# Substitutions in a minibinder against ribosomal protein bS6

The target was small ribosomal subunit protein bS6 from the Parcubacteria group.

Target sequence: MQVYELGYLILPSIPEDGLSGVVEKIKGIIGKGGGQELDSESPVRQDLAYTMGKTIGASRYVVNDAYIGWVKFEAEPDATAAIKEGVEKVDEVLRLLIIKAPRKTSFTFAQARQKVEAKNETVTEGAPEEAAAVIE

Starting binder sequence: MSESELNSLYMITYFGNDKKLMERFREYLAKEYPNPPPVNPDDPDFDEEEFSKAARKFLREYFASQ

Predicted starting complex, target first:
């Protein structure tokens, strides 16, 4: 058994009250694949740095925002391919990623977004000291 | 930086969840690679293993504080 996180993007066209149904589909596929849920964060709507597309049947969907969330689970390493394939078939799921993860969640995705935002503020406003020293 | 923190930051990077972060990552790649790898998983030339290595190295360096 190994600990994994499945990160996912859900299409922004899904109404907020439908998100829990999509999350339950993802968790159900994890469970059917032999995974056991340890932790998760509910999806939050976020802008993307670039457009992403998905083809569903004959239709092509191109978006620049999505709902992002994750599920941490424990499974045998050889179960992850089936879990990935199952979640990839869920129409509402725009993207997914499975990575090895520590069992304990010591730093959440929400905290990571805050750290990035704080760094952006510092870098955007704050390089005058470095720039001043160089430019002299 | 804990593995939990790096994984969450990596997920932001993999999903392109922040414009400024991705701009800095593209700058990092241009500096480190003569032929920078694609960063959008939609790109047919996208290589997840190569992306993961580069992104994690970038994140450790970029968020190395003080």
């Amino acid at each position: 058994m190994q600990v994994y996180e499945l990160g996912y993007l859900i299409l922004p066209s899904i109404p907020e009250d439908g998100l829990s149904g999509v999350v339950e589909k993802i968790k159900g596929i994890i469970g059917k694949g032999g995974g056991q849920e340890l932790d998760s964060e509910s999806p939050v709507r976020q802008d993307l740095a670039y457009t992403m597309g998905k083809t569903i049947g004959a239709s092509r969907y191109v978006v620049n925002d999505a709902y992002i969330g994750w599920v941490k689970f424990e499974a045998e390493p050889d179960a992850t391919a089936a879990i990935k394939e199952g979640v990839e078939k869920v129409d509402e799921v725009l993207r997914l990623l499975i990575i090895k993860a520590p069992r304990k969640t010591s730093f959440t995705f929400a905290q990571a977004r805050q750290k990035v935002e704080a760094k952006n503020e510092t870098v955007t406003e704050g390089a005058p000291e470095e720039a001043a020293a160089v430019i002299e | 930086m804990s593995e939990s923190e790096l994984n969450s930051l990596y997920m932001i990077t993999y999903f392109g969840n922040d414009k400024k972060l991705m701009e800095r990552f593209r700058e990092y790649l241009a500096k480190e690679y003569p032929n920078p790898p694609p960063v959008n998983p939609d790109d047919p030339d996208f290589d997840e293993e190569e992306f993961s290595k580069a992104a994690r190295k970038f994140l450790r360096e970029y968020f190395a504080s003080q």

Every structure and binding outcome described here was predicted by computation, and none was measured.

## 1. E5K

In the starting design, which served as the first template, Glu5 of helix 1 lay against target Phe107 and formed a salt bridge with target Lys115. The E5K mutant was predicted to bind far worse. It could not be placed reliably on the target, but the charge reversal probably turned attraction to Lys115 into repulsion.

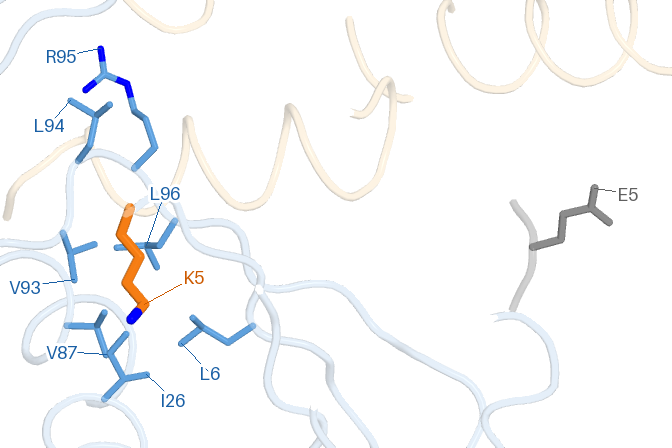
E5K laid onto the template's pose, with the old side chain in gray, the new one in orange, and target residues including Leu6, Val93 and Arg95 in blue. Here and below, any dashes link polar atoms that lie close in one sampled model; only those that persist from model to model count as bonds in the text.

## 2. E3R

Binder Glu3, near the start of helix 1, touched target Pro102. The predicted effect of E3R was strongly negative, and no trustworthy bound arrangement emerged. The proline contact alone did not explain so large a loss.

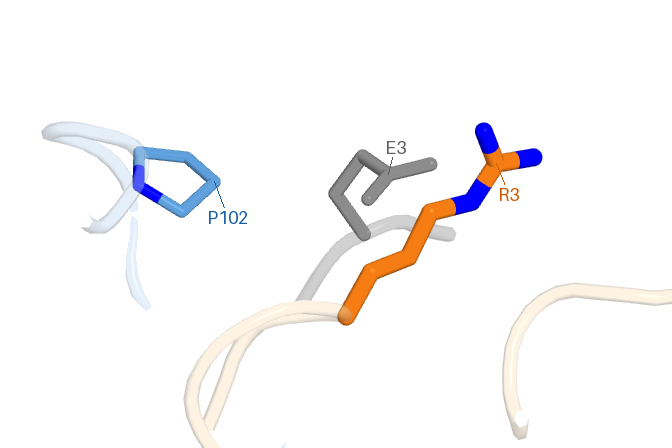
E3R beside target Pro102.

## 3. N17L

Asn17, in the binder loop after helix 1, contacted target Gln46 and hydrogen-bonded to the backbone of target Asp47. N17L was expected to enhance affinity, and this mutant became the template. Leucine gave up those contacts and settled against target Ile68 and Phe109. Covering these nonpolar side chains was probably worth more than the hydrogen bond.

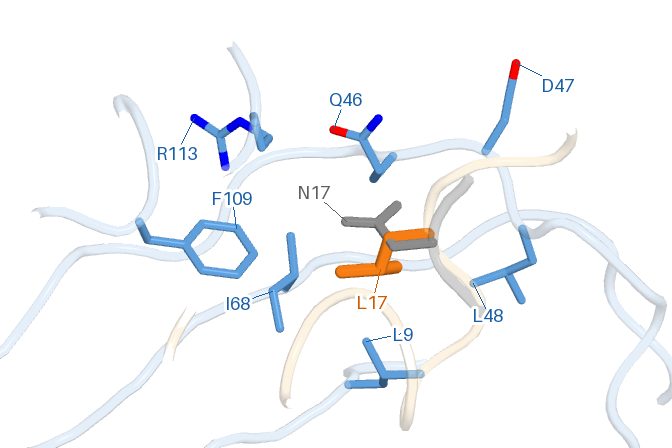
N17L with target Gln46, Asp47, Ile68 and Phe109.

## 4. D18E

Binder Asp18, in the same loop, rested on target Val116 and hydrogen-bonded to target Asn120. Lengthening it with D18E was expected to reduce affinity. Glutamate kept the valine contact but lost the hydrogen bond and came close to target Glu117. The extra methylene apparently carried the charge toward a repulsive neighbor.

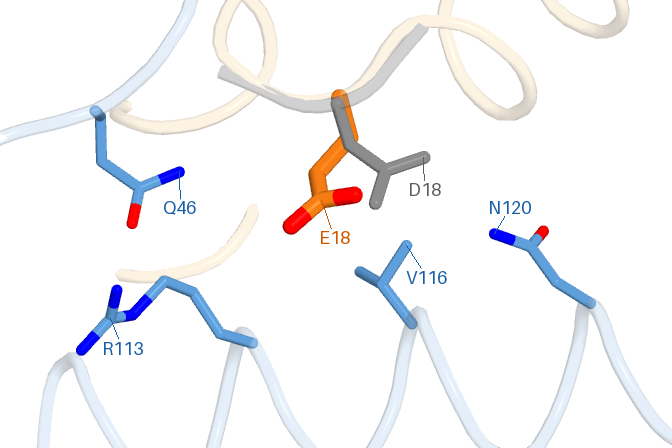
D18E with target Arg113, Val116 and Asn120.

## 5. S8A/Y10L

In binder helix 1, Ser8 touched target Phe109 and Tyr10 lay on target Leu97. The S8A/Y10L mutant was predicted to bind about as well as the template and was not kept. Ala8 only grazed target Thr108, Phe109 and Ala112, while Leu10 and binder Met11 met target Ile99. Binder Glu48 gained a salt bridge with target Lys84 and contact with Leu97. Gains and losses may have balanced.

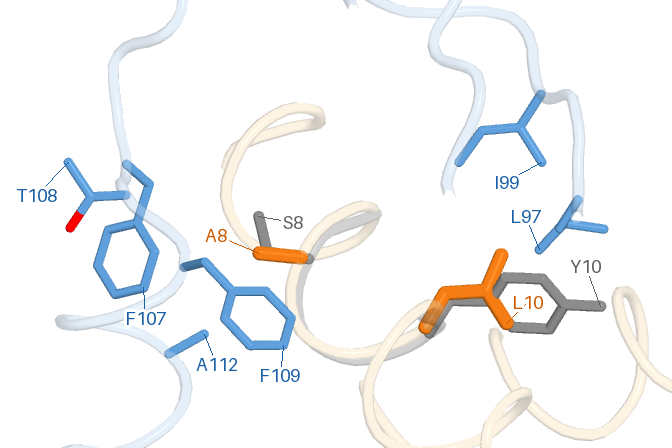
S8A/Y10L with target Leu97, Ile99, Phe109 and Ala112.

## 6. F15V

Binder Phe15, at the end of helix 1, nestled among target strand residues Gly7, Tyr8, Leu9, Ile68, Arg95, Leu96 and Leu97. F15V had a large negative predicted effect. Valine reached only Leu9. Binder Met11 shifted from target Glu5 and Gly7 to Ile99, and binder Ser4 lost its hydrogen bond to target Ser106. The small, branched side chain probably could not fill the space left by the ring.

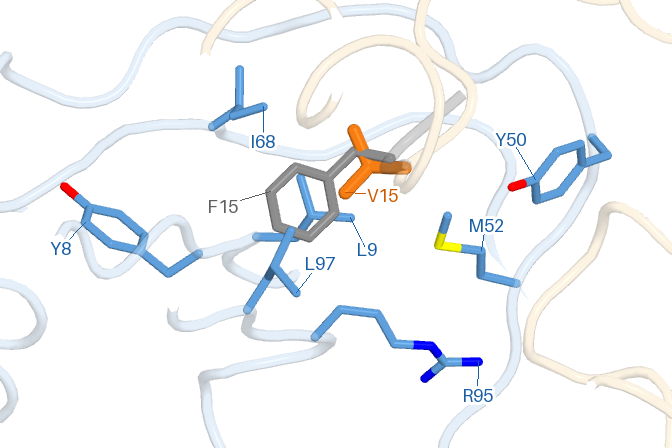
F15V with target Tyr8, Leu9, Ile68, Arg95 and Leu97.

## 7. I12E/F15L

This mutant paired a different replacement of binder Phe15 with a substitution at Ile12, which touched target Phe109, Ala112 and Arg113 from helix 1. It was predicted to bind worse. Glu12 formed a salt bridge with Arg113 and touched target Val116, while Leu15 retained only target Gly7, Leu9 and Leu96. Binder Ser4 lost its hydrogen bonds to the target backbone, although helix 1 picked up some other contacts. Poorer nonpolar packing likely outweighed the salt bridge, but the substitutions could not be judged separately.

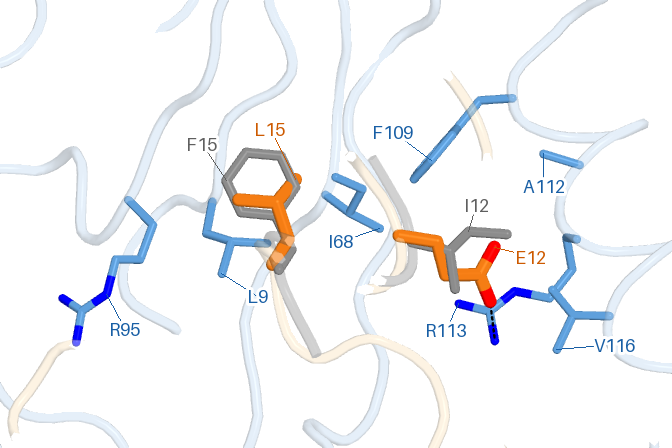
I12E/F15L with target Leu9, Ile68, Phe109, Arg113 and Val116.

## 8. Y14F

Tyr14 of binder helix 1 leaned on target Leu97. Removing its hydroxyl with Y14F had a neutral predicted effect, and the template kept tyrosine. Phenylalanine made the same contact, suggesting that the hydroxyl contributed little.

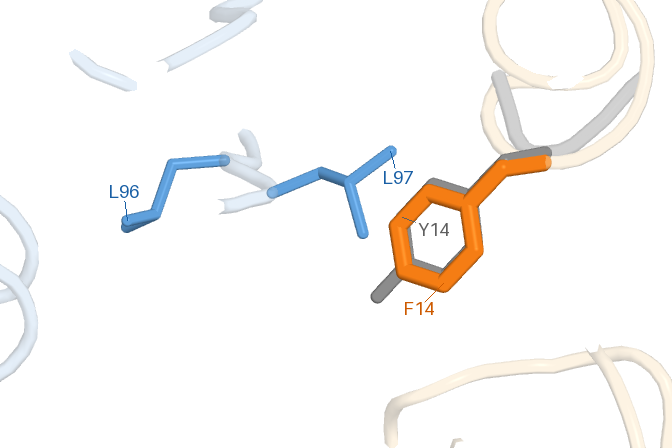
Y14F beside target Leu96 and Leu97.

## 9. E5I

E5I put a nonpolar side chain in place of binder Glu5, the partner of target Phe107 and Lys115. The predicted effect was negative. Isoleucine touched target Thr108 and Lys115 without a salt bridge, and binder Ser4 lost its hydrogen bond to the Phe107 backbone. Together with E5K, this suggested that the negative charge mattered: removing it was costly, and reversing it more so.

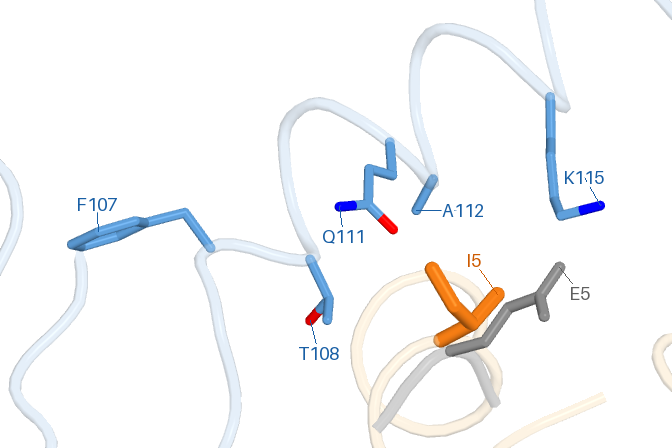
E5I with target Phe107, Thr108 and Lys115.

## 10. L17K/D42Y

Binder Leu17 sat against target Ile68 and Phe109, while Asp42, in a later binder loop, formed a salt bridge with target Arg95. L17K/D42Y was expected to reduce affinity sharply, and the modelled complex was too uncertain to assign contacts. A charge on the nonpolar patch, the removal of the salt bridge, or both could have been responsible.

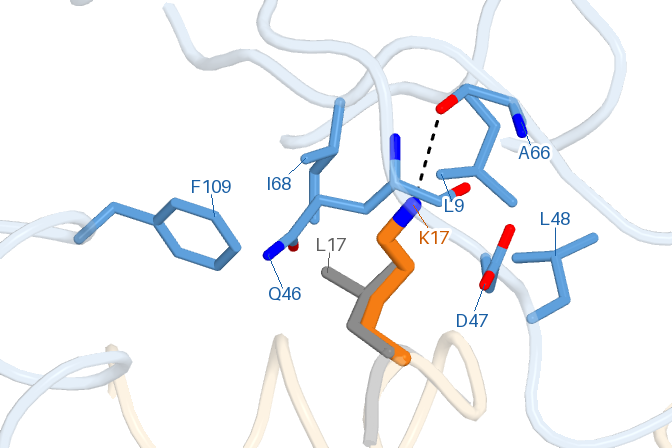
L17K with target Leu9, Leu48, Ile68 and Phe109.

## 11. F15K/G16E

Binder Phe15 covered the target's strands around Leu9, and the adjacent loop residue Gly16 made a backbone-to-backbone hydrogen bond with target Ala49. With F15K/G16E, the binder was predicted to bind much worse and had no dependable placement. Lysine on a largely nonpolar surface was a plausible cause, given the result for F15V, though Glu16 may have contributed.

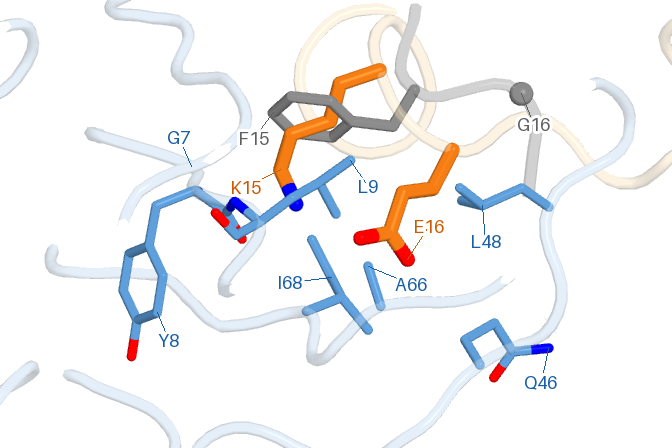
F15K/G16E laid onto the template's pose, with target Gly7, Tyr8, Leu9, Leu48 and Ile68.

## 12. G16Q/S65Q

Binder Gly16 held target Ala49 through its backbone, whereas Ser65, in the binder's tail, had no consistent partner on the target. The predicted effect of G16Q/S65Q was positive, and both substitutions joined N17L in the template.

Gln16 preserved the backbone bond and added contact with target Tyr50, and the backbone of Gln65 hydrogen-bonded to target Lys119. Binder Met22 moved from Ala49 to Tyr50, binder Asn40 left Tyr50, and binder Tyr10 reached target Ile99. Either glutamine, or the surrounding rearrangement, could have supplied the gain.

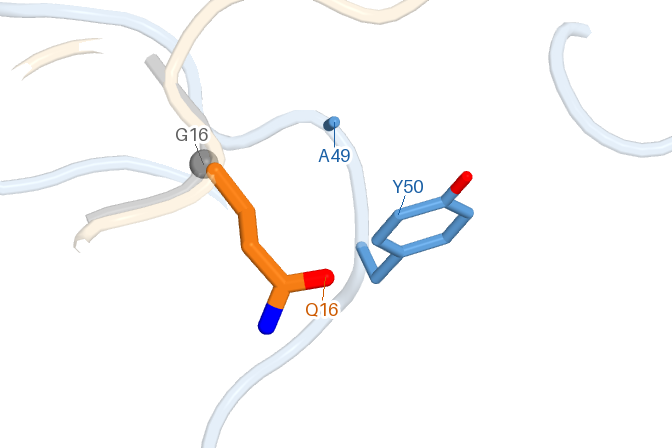
G16Q beside target Ala49 and Tyr50.

## 13. D18W/K19I

Binder Asp18 engaged target Val116 and Asn120, and Lys19, at the start of helix 2, touched target Ala49. D18W/K19I was expected to reduce affinity greatly. Trp18 spread over target Ala112, Arg113 and Val116 without the hydrogen bond to Asn120, while Ile19 stayed on Ala49. Despite some new contacts elsewhere, binder Met11, Ile12 and Met22 lost target Trp70, Ala112 and Tyr50, respectively. As with D18E, a larger residue may have fitted poorly where aspartate had been, but K19I was not tested alone.

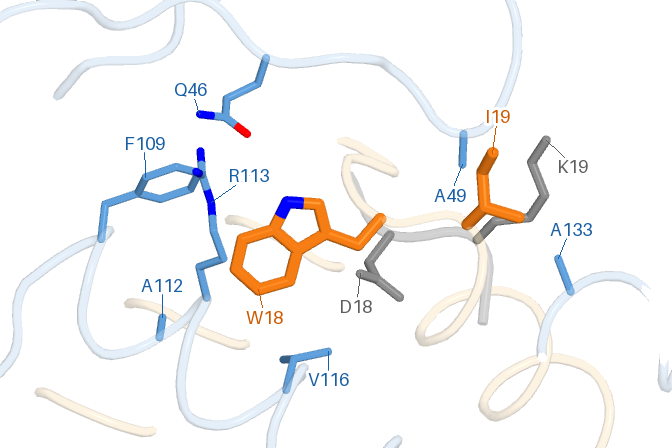
D18W/K19I with target Ala49, Ala112, Arg113 and Val116.

## 14. S4D

Ser4 of binder helix 1 touched target Ser106 and hydrogen-bonded to the backbone of that residue and of Phe107. The S4D mutant was predicted to bind better and became the template. Aspartate kept those hydrogen bonds, touched target Pro102 and formed a salt bridge with target Lys72. The new charge pair apparently outweighed both the nearby negative charge of target Glu5 and the loss of packing between binder Arg24 and target Val123.

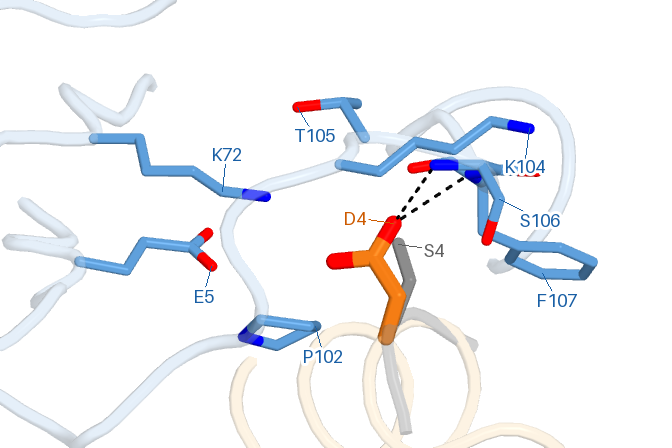
S4D with target Glu5, Lys72, Pro102, Ser106 and Phe107.

## 15. D4S/Q16G

D4S/Q16G restored the starting residues at binder Asp4, which paired with target Lys72, and binder Gln16, which touched target Tyr50. The predicted effect was negative. Both positions kept their hydrogen bonds to the target backbone but lost those side-chain partners, while binder Met11 and Met22 regained target Phe109 and Ala49, respectively. The missing salt bridge could have accounted for the decline, so the separate value of Gln16 remained unresolved.

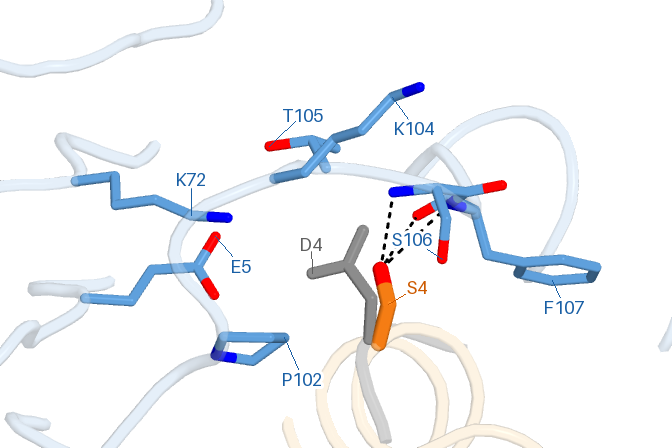
D4S with target Lys72, Pro102, Ser106 and Phe107.

## 16. K20H

Lys20 in binder helix 2 lay along target Asn120 and hydrogen-bonded to target Thr124. K20H was expected to leave affinity essentially unchanged and was not carried forward. Histidine kept only the Asn120 contact, and binder Asp4 gained packing against target Phe107. The bond to Thr124 therefore seemed dispensable.

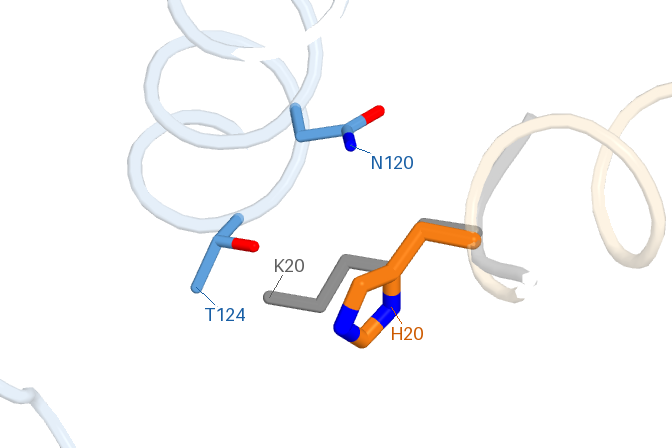
K20H beside target Asn120 and Thr124.

## 17. L17F

L17F put an aromatic ring where binder Leu17 touched target Ile68 and Phe109 and hydrogen-bonded through its backbone to target Arg113. This mutant was predicted to bind far worse. Phenylalanine kept the nonpolar contacts and also reached target Leu9, Gln46 and Leu48, but the Arg113 bond disappeared. Binder Phe15 lost target Tyr8, and binder Lys19 moved from target Ala49 to Tyr50. The ring was probably too bulky, gaining its contacts by disturbing the loop and its neighbors.

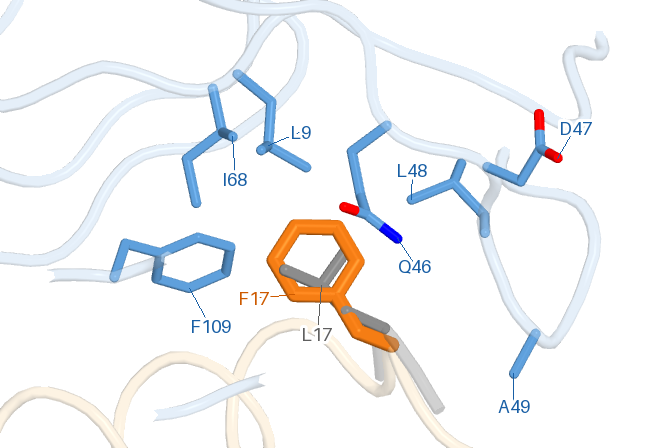
L17F with target Leu9, Gln46, Leu48, Ile68 and Phe109.

## 18. D4E

Binder Asp4 linked target Lys72 with the target backbone at Ser106 and Phe107. The substitution D4E was expected to reduce affinity. Glutamate touched target Thr105 and Phe107 and hydrogen-bonded to Ser106, but lost the salt bridge and the bond to the Phe107 backbone. New contacts from binder Ser8 and Met11 did not compensate. The shorter acid seemed to have the geometry needed to engage the lysine and the loop together.

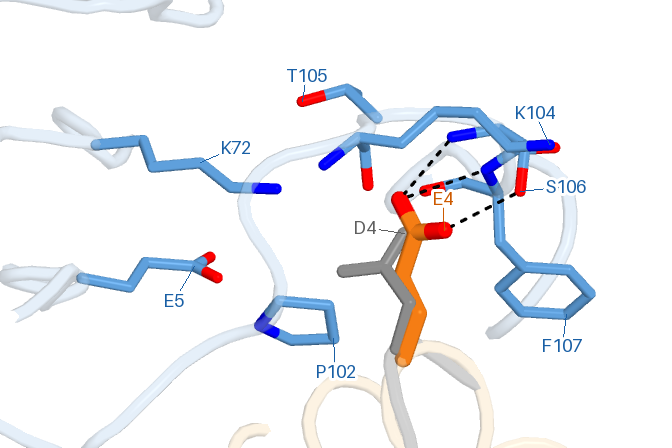
D4E with target Lys72, Thr105, Ser106 and Phe107.

## 19. R24K

Arg24 of binder helix 2 only brushed target Val123. The R24K mutant was predicted to bind much like the template, which was retained. Lysine was just as loosely associated with Val123, and binder Asp4 gained packing against target Phe107. Position 24 was probably too peripheral for an exchange of basic residues to matter.

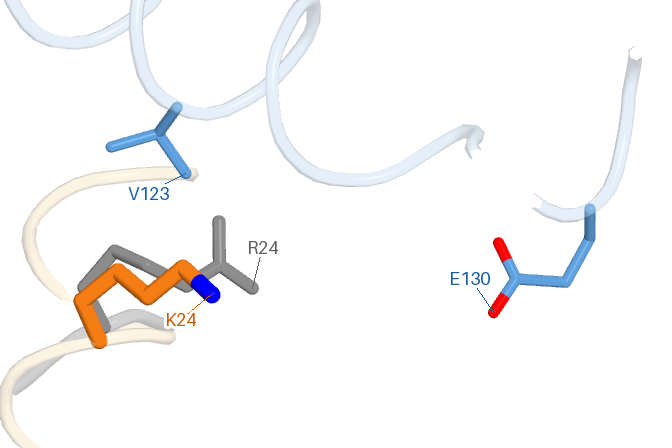
R24K with target Val123 and Glu130.

## The final design

The best design was mutant 14, which carried S4D/G16Q/N17L/S65Q. It was predicted to bind far better than the starting design, and its interface was modelled with confidence.

Final binder sequence: MSEDELNSLYMITYFQLDKKLMERFREYLAKEYPNPPPVNPDDPDFDEEEFSKAARKFLREYFAQQ

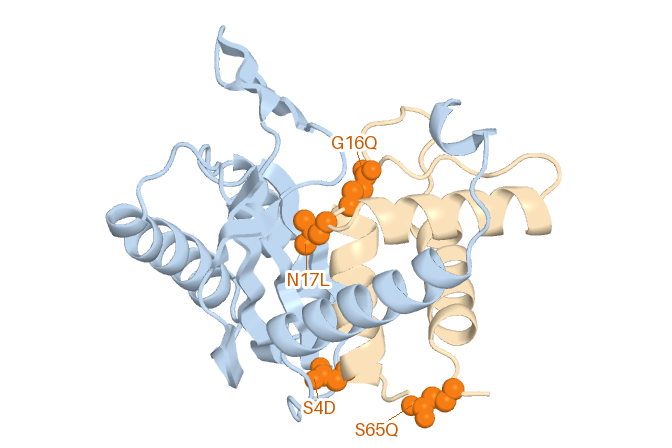
The whole final complex, with the target in pale blue, the binder in pale orange, and the side chains that differ from the start as orange spheres.

## What the predictions favored

The predictions favored a nonpolar core with closely fitted side chains. This meant phenylalanine at binder position 15, against the target's strands, and leucine at 17, against target Ile68 and Phe109. Binder Tyr10, Met11, Ile12 and Tyr14 extended this surface. Glutamines at binder positions 16 and 65 were favored as a pair, although only Gln16 retained a target contact in the final model.

Around the core, the predictions favored acids of a particular reach. These were aspartate at binder position 4 for target Lys72 and the Ser106–Phe107 backbone, glutamate at 5 for target Lys115, and aspartate at 18 for target Asn120 and, in the final model, Arg113. Binder positions 8, 10, 14, 20 and 24 tolerated the substitutions tried, without benefit.

The changes to avoid in the binder, according to the predictions, were positive charge at 3 or 5, loss of the acid at 5, longer acids at 4 or 18, a small side chain at 15 and a bulky ring at 17. Lysine at 15 or 17, glutamate at 12 and tryptophan at 18 also looked unfavorable, but each was seen only alongside another substitution.